The target is a cupin domain-containing protein from an unclassified Roseivirga.

Target sequence: MSHRRSFIATLGLVLASNPLKLLAKTTSKEQTMNSKFYDIASLEKELKSGNRRYLPFLNVDKLRTGLYVLPAGAEDTQQPHEHDEVYYILSGKAKFVAGQNETEVQEGAVLYVKANIEHRFSEIEEELKVLVFFSNMK

Starting minibinder: QSLSEKLERMYRLIQRYMRMLRKLFQQLEEKKAAGKKKAAQDVEADIFQQMEFFMMDMEDILQEQ

Folding the sequences together gives this model.
């Protein structure tokens, strides 16, 4: 009896705590008219609740954006893409390697990567939270 | 871009991501077998990332004029 009630309550809490569903309601109501609005803290919660490193949250004709989070010590296994990319470092500390260039990055860094250039974060000392922008086709 | 060029790009994309995913699933099984729960969780996150990027790259090819 108590275990069944505890399981149902736990399952209900997990289902009700989906921040993407809540965000989708807010964004659908506001953003289908003229614009779209997001809260990074809410996106981060959804990303982590799903055990994800990357959460795409905006995909329109000319622009895609997503949240990229890499734990300290993680290996960044990303592949080059056929789009230019811009990264904005929300927080964390690491190195960034793109082609033959290398730089240290921390909160406030802005990084540009030309399409098809191999790139990765490395030596991640503090959990990285990165806002990613891709040029889109059109 | 010709249909033939689109198909070739799609084929290469599929081959590239399938190769990466095969390695990641092997790593996942190894971490699980070794009882390395945190490491297995990290590999799972990487798998989801690869799937998301695959979908993005494929959509881009399909939407080109």
């Amino acid at each position: 009896m108590s275990h069944r009630r505890s399981f149902i309550a736990t399952l209900g809490l997990v289902l009700a705590s989906n921040p993407l569903k809540l965000l989708a309601k807010t964004t659908s109501k506001e953003q289908t008219m003229n614009s779209k609005f997001y809260d990074i803290a809410s996106l981060e919660k959804e990303l982590k609740s799903g055990n994800r490193r990357y959460l795409p949250f905006l995909n329109v004709d000319k622009l895609r954006t997503g949240l990229y989070v890499l734990p300290a010590g993680a290996e960044d296994t990303q592949q080059p893409h056929e789009h230019d990319e811009v990264y904005y470092i929300l927080s964390g500390k690491a190195k960034f390697v793109a082609g033959q260039n290398e730089t240290e990055v921390q909160e406030g860094a802005v990084l540009y990567v030309k399409a098809n250039i191999e790139h990765r974060f490395s030596e991640i000392e503090e959990e990285l939270k990165v806002l990613v922008f891709f040029s889109n086709m059109k | 871009q010709s249909l033939s060029e689109k198909l070739e790009r799609m084929y290469r994309l599929i081959q590239r991501y399938m190769r990466m995913l095969r390695k990641l699933f092997q790593q996942l099984e190894e971490k699980k077998a070794a009882g390395k729960k945190k490491a297995a969780q990290d590999v799972e996150a990487d798998i989801f990332q690869q799937m998301e990027f695959f979908m993005m790259d494929m959509e881009d090819i399909l939407q080109e004029q």

All structures and binding effects here are computed predictions that experiments would have to confirm.

## Design 1: F53→W

Binder F53, in the second helix, had no assignable contacts because the starting complex could not be modelled reliably. Given F53→W, the model expected improved binding. The tryptophan settled against target Y54, Y68, Q78 and H81, and its larger ring probably gave the helix an anchor among these mostly aromatic residues. This design became the parent sequence.

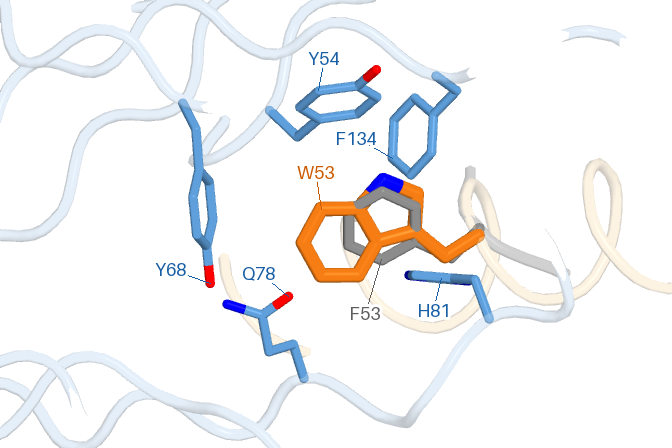
F53→W near target Y54, Y68, Q78, H81 and F134, with the old side chain gray, the new one orange and target residues blue. The close-ups each come from a single predicted structure, whose polar contacts are dashed; the text follows the consensus of the predictions, so the two can differ.

## Design 2: D57→S

Binder D57, one turn further along, lay against target H81 and hydrogen-bonded to it. The bottom line on D57→S was poorer predicted binding. The complex no longer had a dependable pose, suggesting that this parent needed a contact the short serine could not supply.

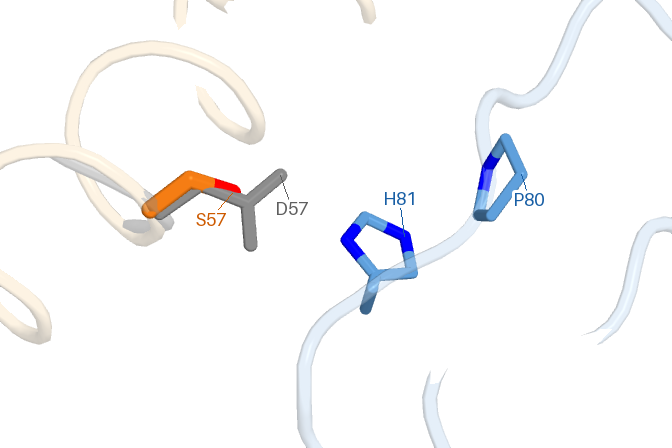
D57→S by target P80 and H81, with the variant overlaid on the earlier pose.

## Design 3: D57→N

The same binder aspartate, bonded to target H81, became its neutral amide. Introduced into this binder, D57→N was a predicted setback. The asparagine moved to target E82, hydrogen-bonding to its backbone, and binder I61 also met E82. Apparently this did not make up for losing H81, so D57 stayed.

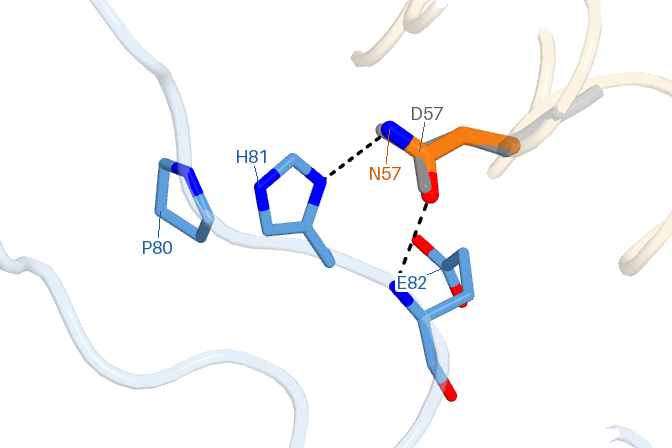
D57→N by target P80, H81 and E82, with the old binder overlaid on the new pose.

## Design 4: K23→R/Q49→A/Q50→N

Binder K23, in the first helix, formed a salt bridge with target E75. In the second helix, Q49 rested on target Y54 and Y68, and Q50 hydrogen-bonded to target T77, including its backbone. Predicted binding after these replacements was far better than that of the parent sequence.

R23 kept the salt bridge, A49 only grazed target R53 and Y54, N50 kept a bond to T77, and binder I61 reached target E82. Shorter side chains may have let the helix seat better, although no single replacement can be credited. All three were carried forward.

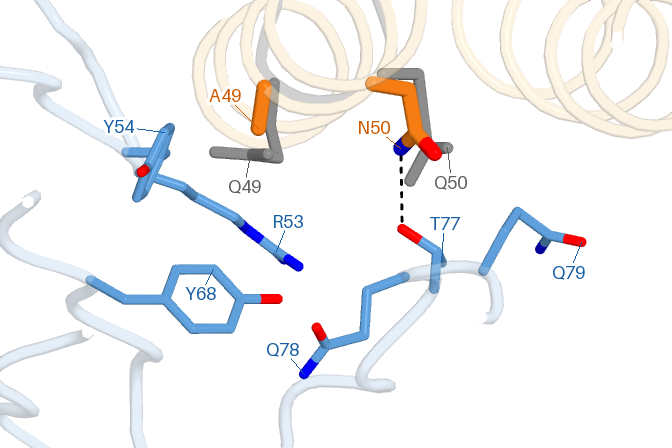
Q49→A/Q50→N near target R53, Y54, Y68 and T77 to Q79.

## Design 5: R16→W/E44→Q/E59→R

Binder R16 hydrogen-bonded to the backbone of target P80, E44 brushed target N51, and E59 paired with target R64. Given these replacements, the model expected essentially unaltered binding. W16 lay on target Q79 and Q44 still brushed N51, while R59 had no lasting partner and binder I61 left target E82. Either the lost contacts mattered little or the tryptophan offset them. The parent was retained.

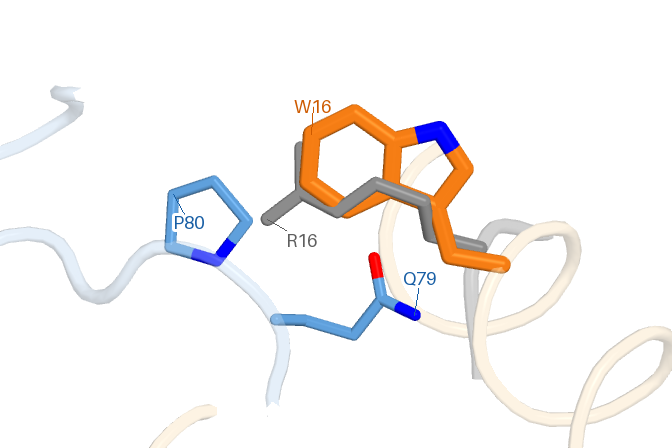
R16→W beside target Q79 and P80.

## Design 6: L24→F/A49→E/I61→L

Binder L24 lightly touched target T77, A49 grazed target R53 and Y54, and I61 leaned on target E82. The bottom line was much poorer predicted binding, with no reliable pose remaining. A charged glutamate may have fitted badly beside the target's tyrosines, but either of the other replacements could have been responsible.

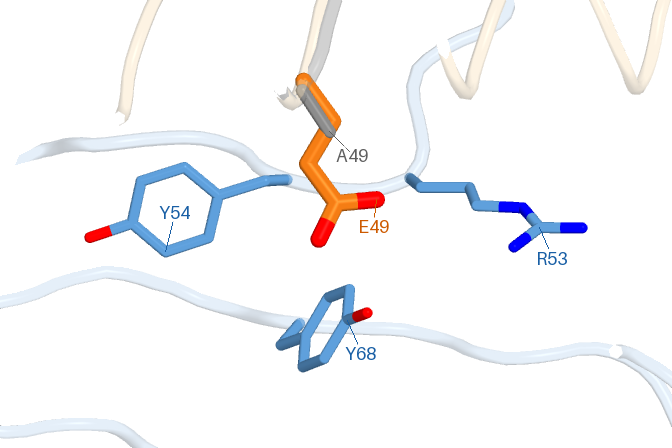
A49→E near target R53, Y54 and Y68, with the variant overlaid on the earlier pose.

## Design 7: E64→R

Binder E64, in the C-terminal tail, sat near the like charge of target E82. Introduced here, E64→R was predicted to be neutral and was not kept. The arginine made a salt bridge and a backbone hydrogen bond with E82, which binder D57 now also touched. An ion pair on a flexible tail may simply be worth little.

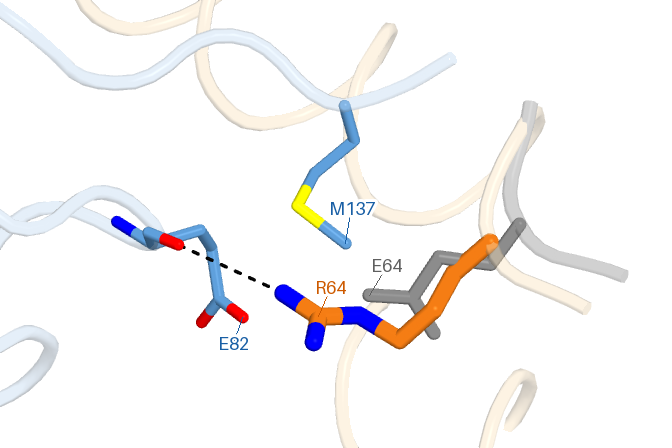
E64→R near target E82 and M137, with the old binder overlaid on the new pose.

## Design 8: R23→E/E44→A/A45→L

Binder R23 paired with target E75, E44 brushed target N51, and A45 nestled against target N51 and R52. Modelled binding after these replacements was far worse than the parent's.

E23 and A44 had no persistent contacts, and L45 touched only N51. Nearby contacts rearranged, with binder D46 no longer lying against target R53. Putting an acid opposite E75 and crowding position 45 are both plausible causes.

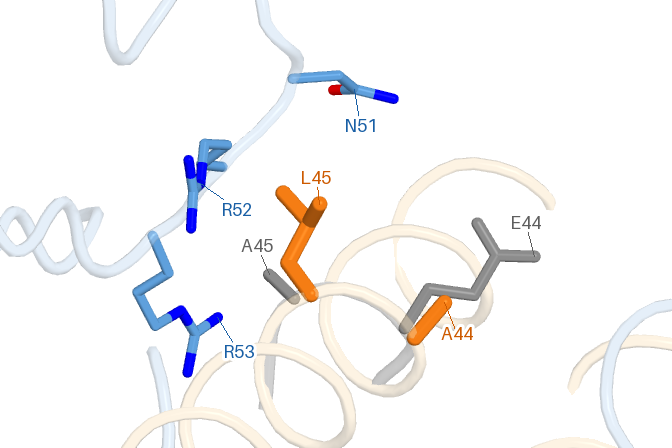
E44→A/A45→L near target N51, R52 and R53, with the old binder overlaid on the new pose.

## Design 9: D46→T

Binder D46 sat between two target residues, forming a salt bridge with R53 and a hydrogen bond with T77. Given D46→T, the model expected diminished binding. Threonine kept only a hydrogen bond to R53, and binder R23 lost its bridge to target E75, among other shifts. The carboxylate probably mattered because it could hold both target loops at once.

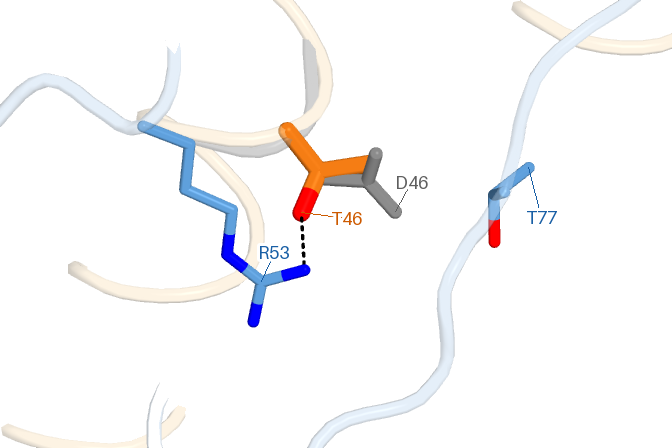
D46→T near target R53 and T77, with the old binder overlaid on the new pose.

## Design 10: D57→S

Binder D57 still touched and hydrogen-bonded to target H81, now in the parent from design 4. The bottom line on D57→S this time was roughly unaffected predicted binding. Serine made no consistent contact, while binder D60 reached target K138. Unlike in design 2, the rest of the interface seemed able to hold the pose. D57 nevertheless stayed.

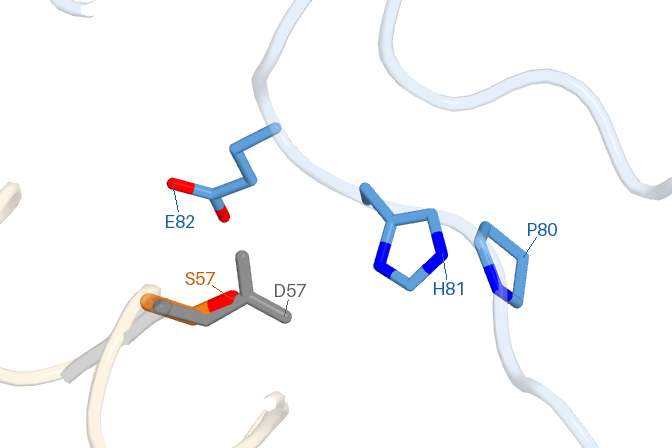
D57→S beside target P80, H81 and E82.

## Design 11: M20→L

Binder M20, in the first helix, rested on target T77. Introduced into this binder, M20→L was a predicted improvement. Leucine lay against target Q79 instead. Binder R16 gained contact with target P80, D42 a salt bridge with target R53, and W53 contact with target F134, although D57 lost its hydrogen bond to target H81. The compact, branched side chain may have let both helices settle more favorably. This became the parent sequence.

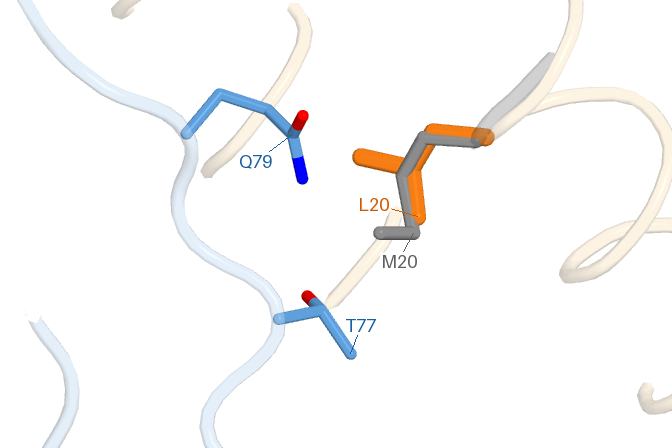
M20→L near target T77 and Q79, with the old binder overlaid on the new pose.

## Design 12: D57→N

Binder D57 now touched target H81 and E82 and bonded to the E82 backbone. Predicted binding after D57→N was on par with the parent's. Asparagine preserved those contacts and added a hydrogen bond to H81, which it had lost in design 3. The charge thus appeared dispensable in this background, but the parent was kept.

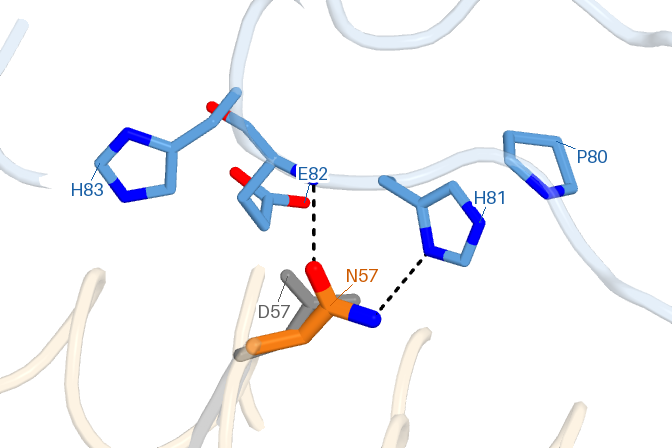
D57→N beside target P80, H81, E82 and H83.

## Design 13: F48→L

Binder F48, in the second helix, lay against N18 in a target helix. Given F48→L, the model expected about the same binding. Leucine only skimmed target V14, so the ring's contact with polar N18 probably contributed little. The replacement was not adopted.

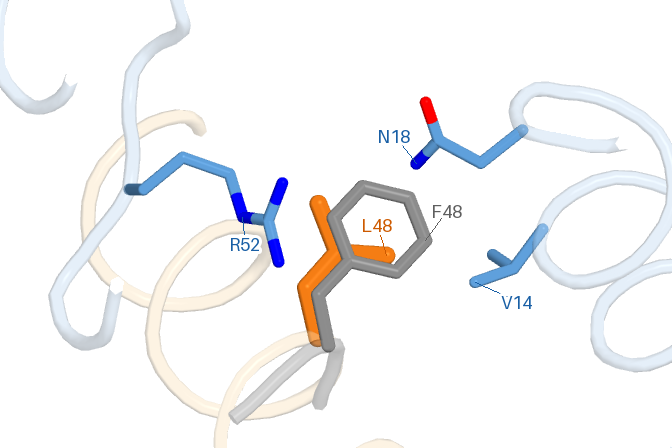
F48→L near target V14, N18 and R52.

## Design 14: N50→H

Binder N50 hydrogen-bonded to target T77. The bottom line on N50→H was poorer predicted binding. Histidine actually made more contacts, adding a bond to the T77 backbone and pressing against T77 and Q78, but binder D57 let go of target E82 and bonded to H81. The bulkier ring may have nudged the helix, though the contacts alone do not explain the decline.

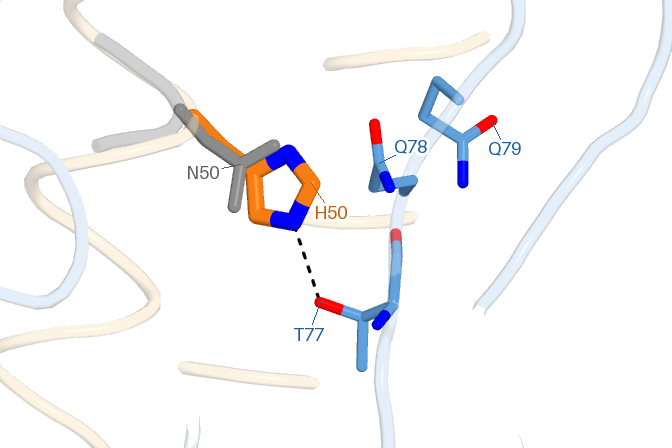
N50→H beside target T77, Q78 and Q79.

## Design 15: R23→H/E29→Q/A45→M

Binder R23 paired with target E75, E29 skimmed target S6 and T10, and A45 fitted against target N51, R52 and R53. Together, these replacements were a predicted setback.

H23 and Q29 had no stable partners, and M45 lost R53. Binder D42 also lost its bridge to R53, and Q41 its backbone bond to N51. As in design 8, position 23 lost its positive charge while position 45 grew, so the two effects could not be separated.

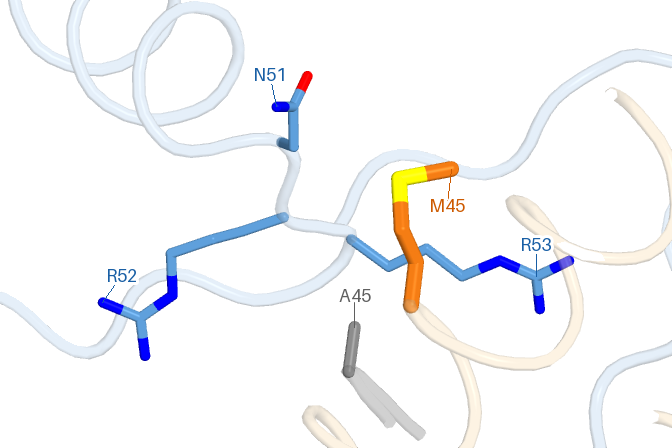
A45→M against target N51, R52 and R53.

## Design 16: E44→H

Binder E44 made only glancing contact with target N51. Computed binding after E44→H matched the parent's, and it was not kept. Histidine touched N51 just as lightly, as would suit a position at the rim, and a new bond from binder D57 to target H83 brought no evident benefit.

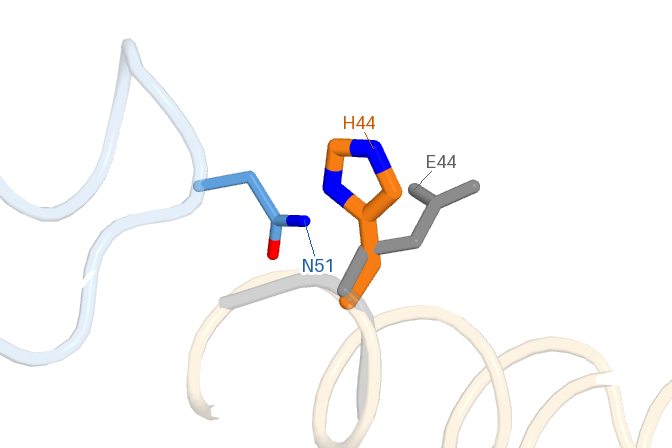
E44→H beside target N51.

## Design 17: F48→I

Binder F48 again started against target N18. Given F48→I, the model expected unaltered binding. Isoleucine lay against target V14 and R52 instead. Together with design 13, this suggested that several hydrophobic shapes serve equally here, and F48 remained.

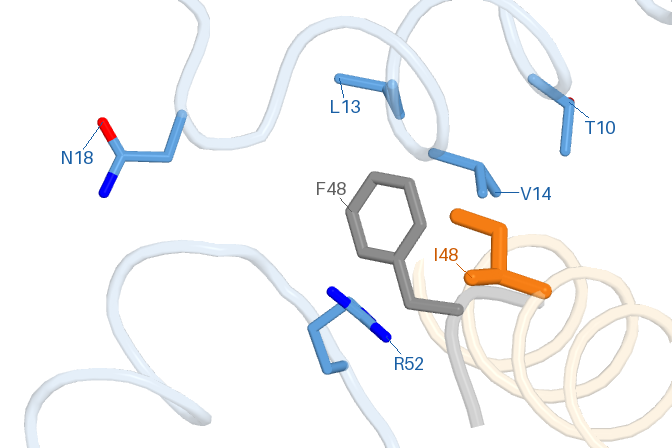
F48→I near target T10, L13, V14, N18 and R52.

## What the predictions favor

The best design overall was design 11, which carried M20→L/K23→R/Q49→A/Q50→N/F53→W and had far better predicted binding than the start, with a confidently modelled interface.

Final sequence: QSLSEKLERMYRLIQRYMRLLRRLFQQLEEKKAAGKKKAAQDVEADIFANMEWFMMDMEDILQEQ

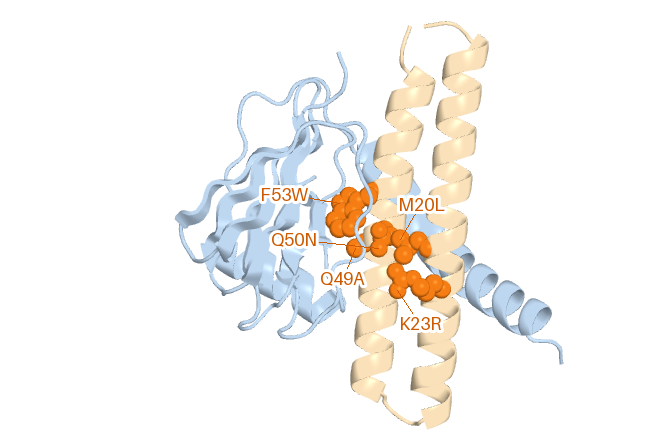
The final complex, with the target pale blue, the binder pale orange and side chains that differ from the start as orange spheres.

The predictions favored tryptophan at binder position 53, against target Y54, Y68, Q78, H81 and F134. They also preferred aspartate at 46, linking target R53 and T77, asparagine over histidine at 50, and leucine over methionine at 20, beside target Q79. Less certainly, since these changed only in groups, they favored a positive residue at 23, facing target E75, and alanines at 45 and 49.

Other contacts were never varied. Binder F25 and M51 covered a largely hydrophobic target patch at F7, T10, L11, V14 and L15, while M56 lay against target R64, H81, H83 and F134. Binder R9, D42, E52 and D60 formed salt bridges with target E82, R53, R52 and R64, respectively.

Binder positions 44, 48 and 64 tolerated the replacements tried, as did 57 in the later parents. The predictions argued against removing the carboxylate at 46 or the positive charge at 23, and against adding bulk at 45, 49 or 50, where the binder lay close to the target.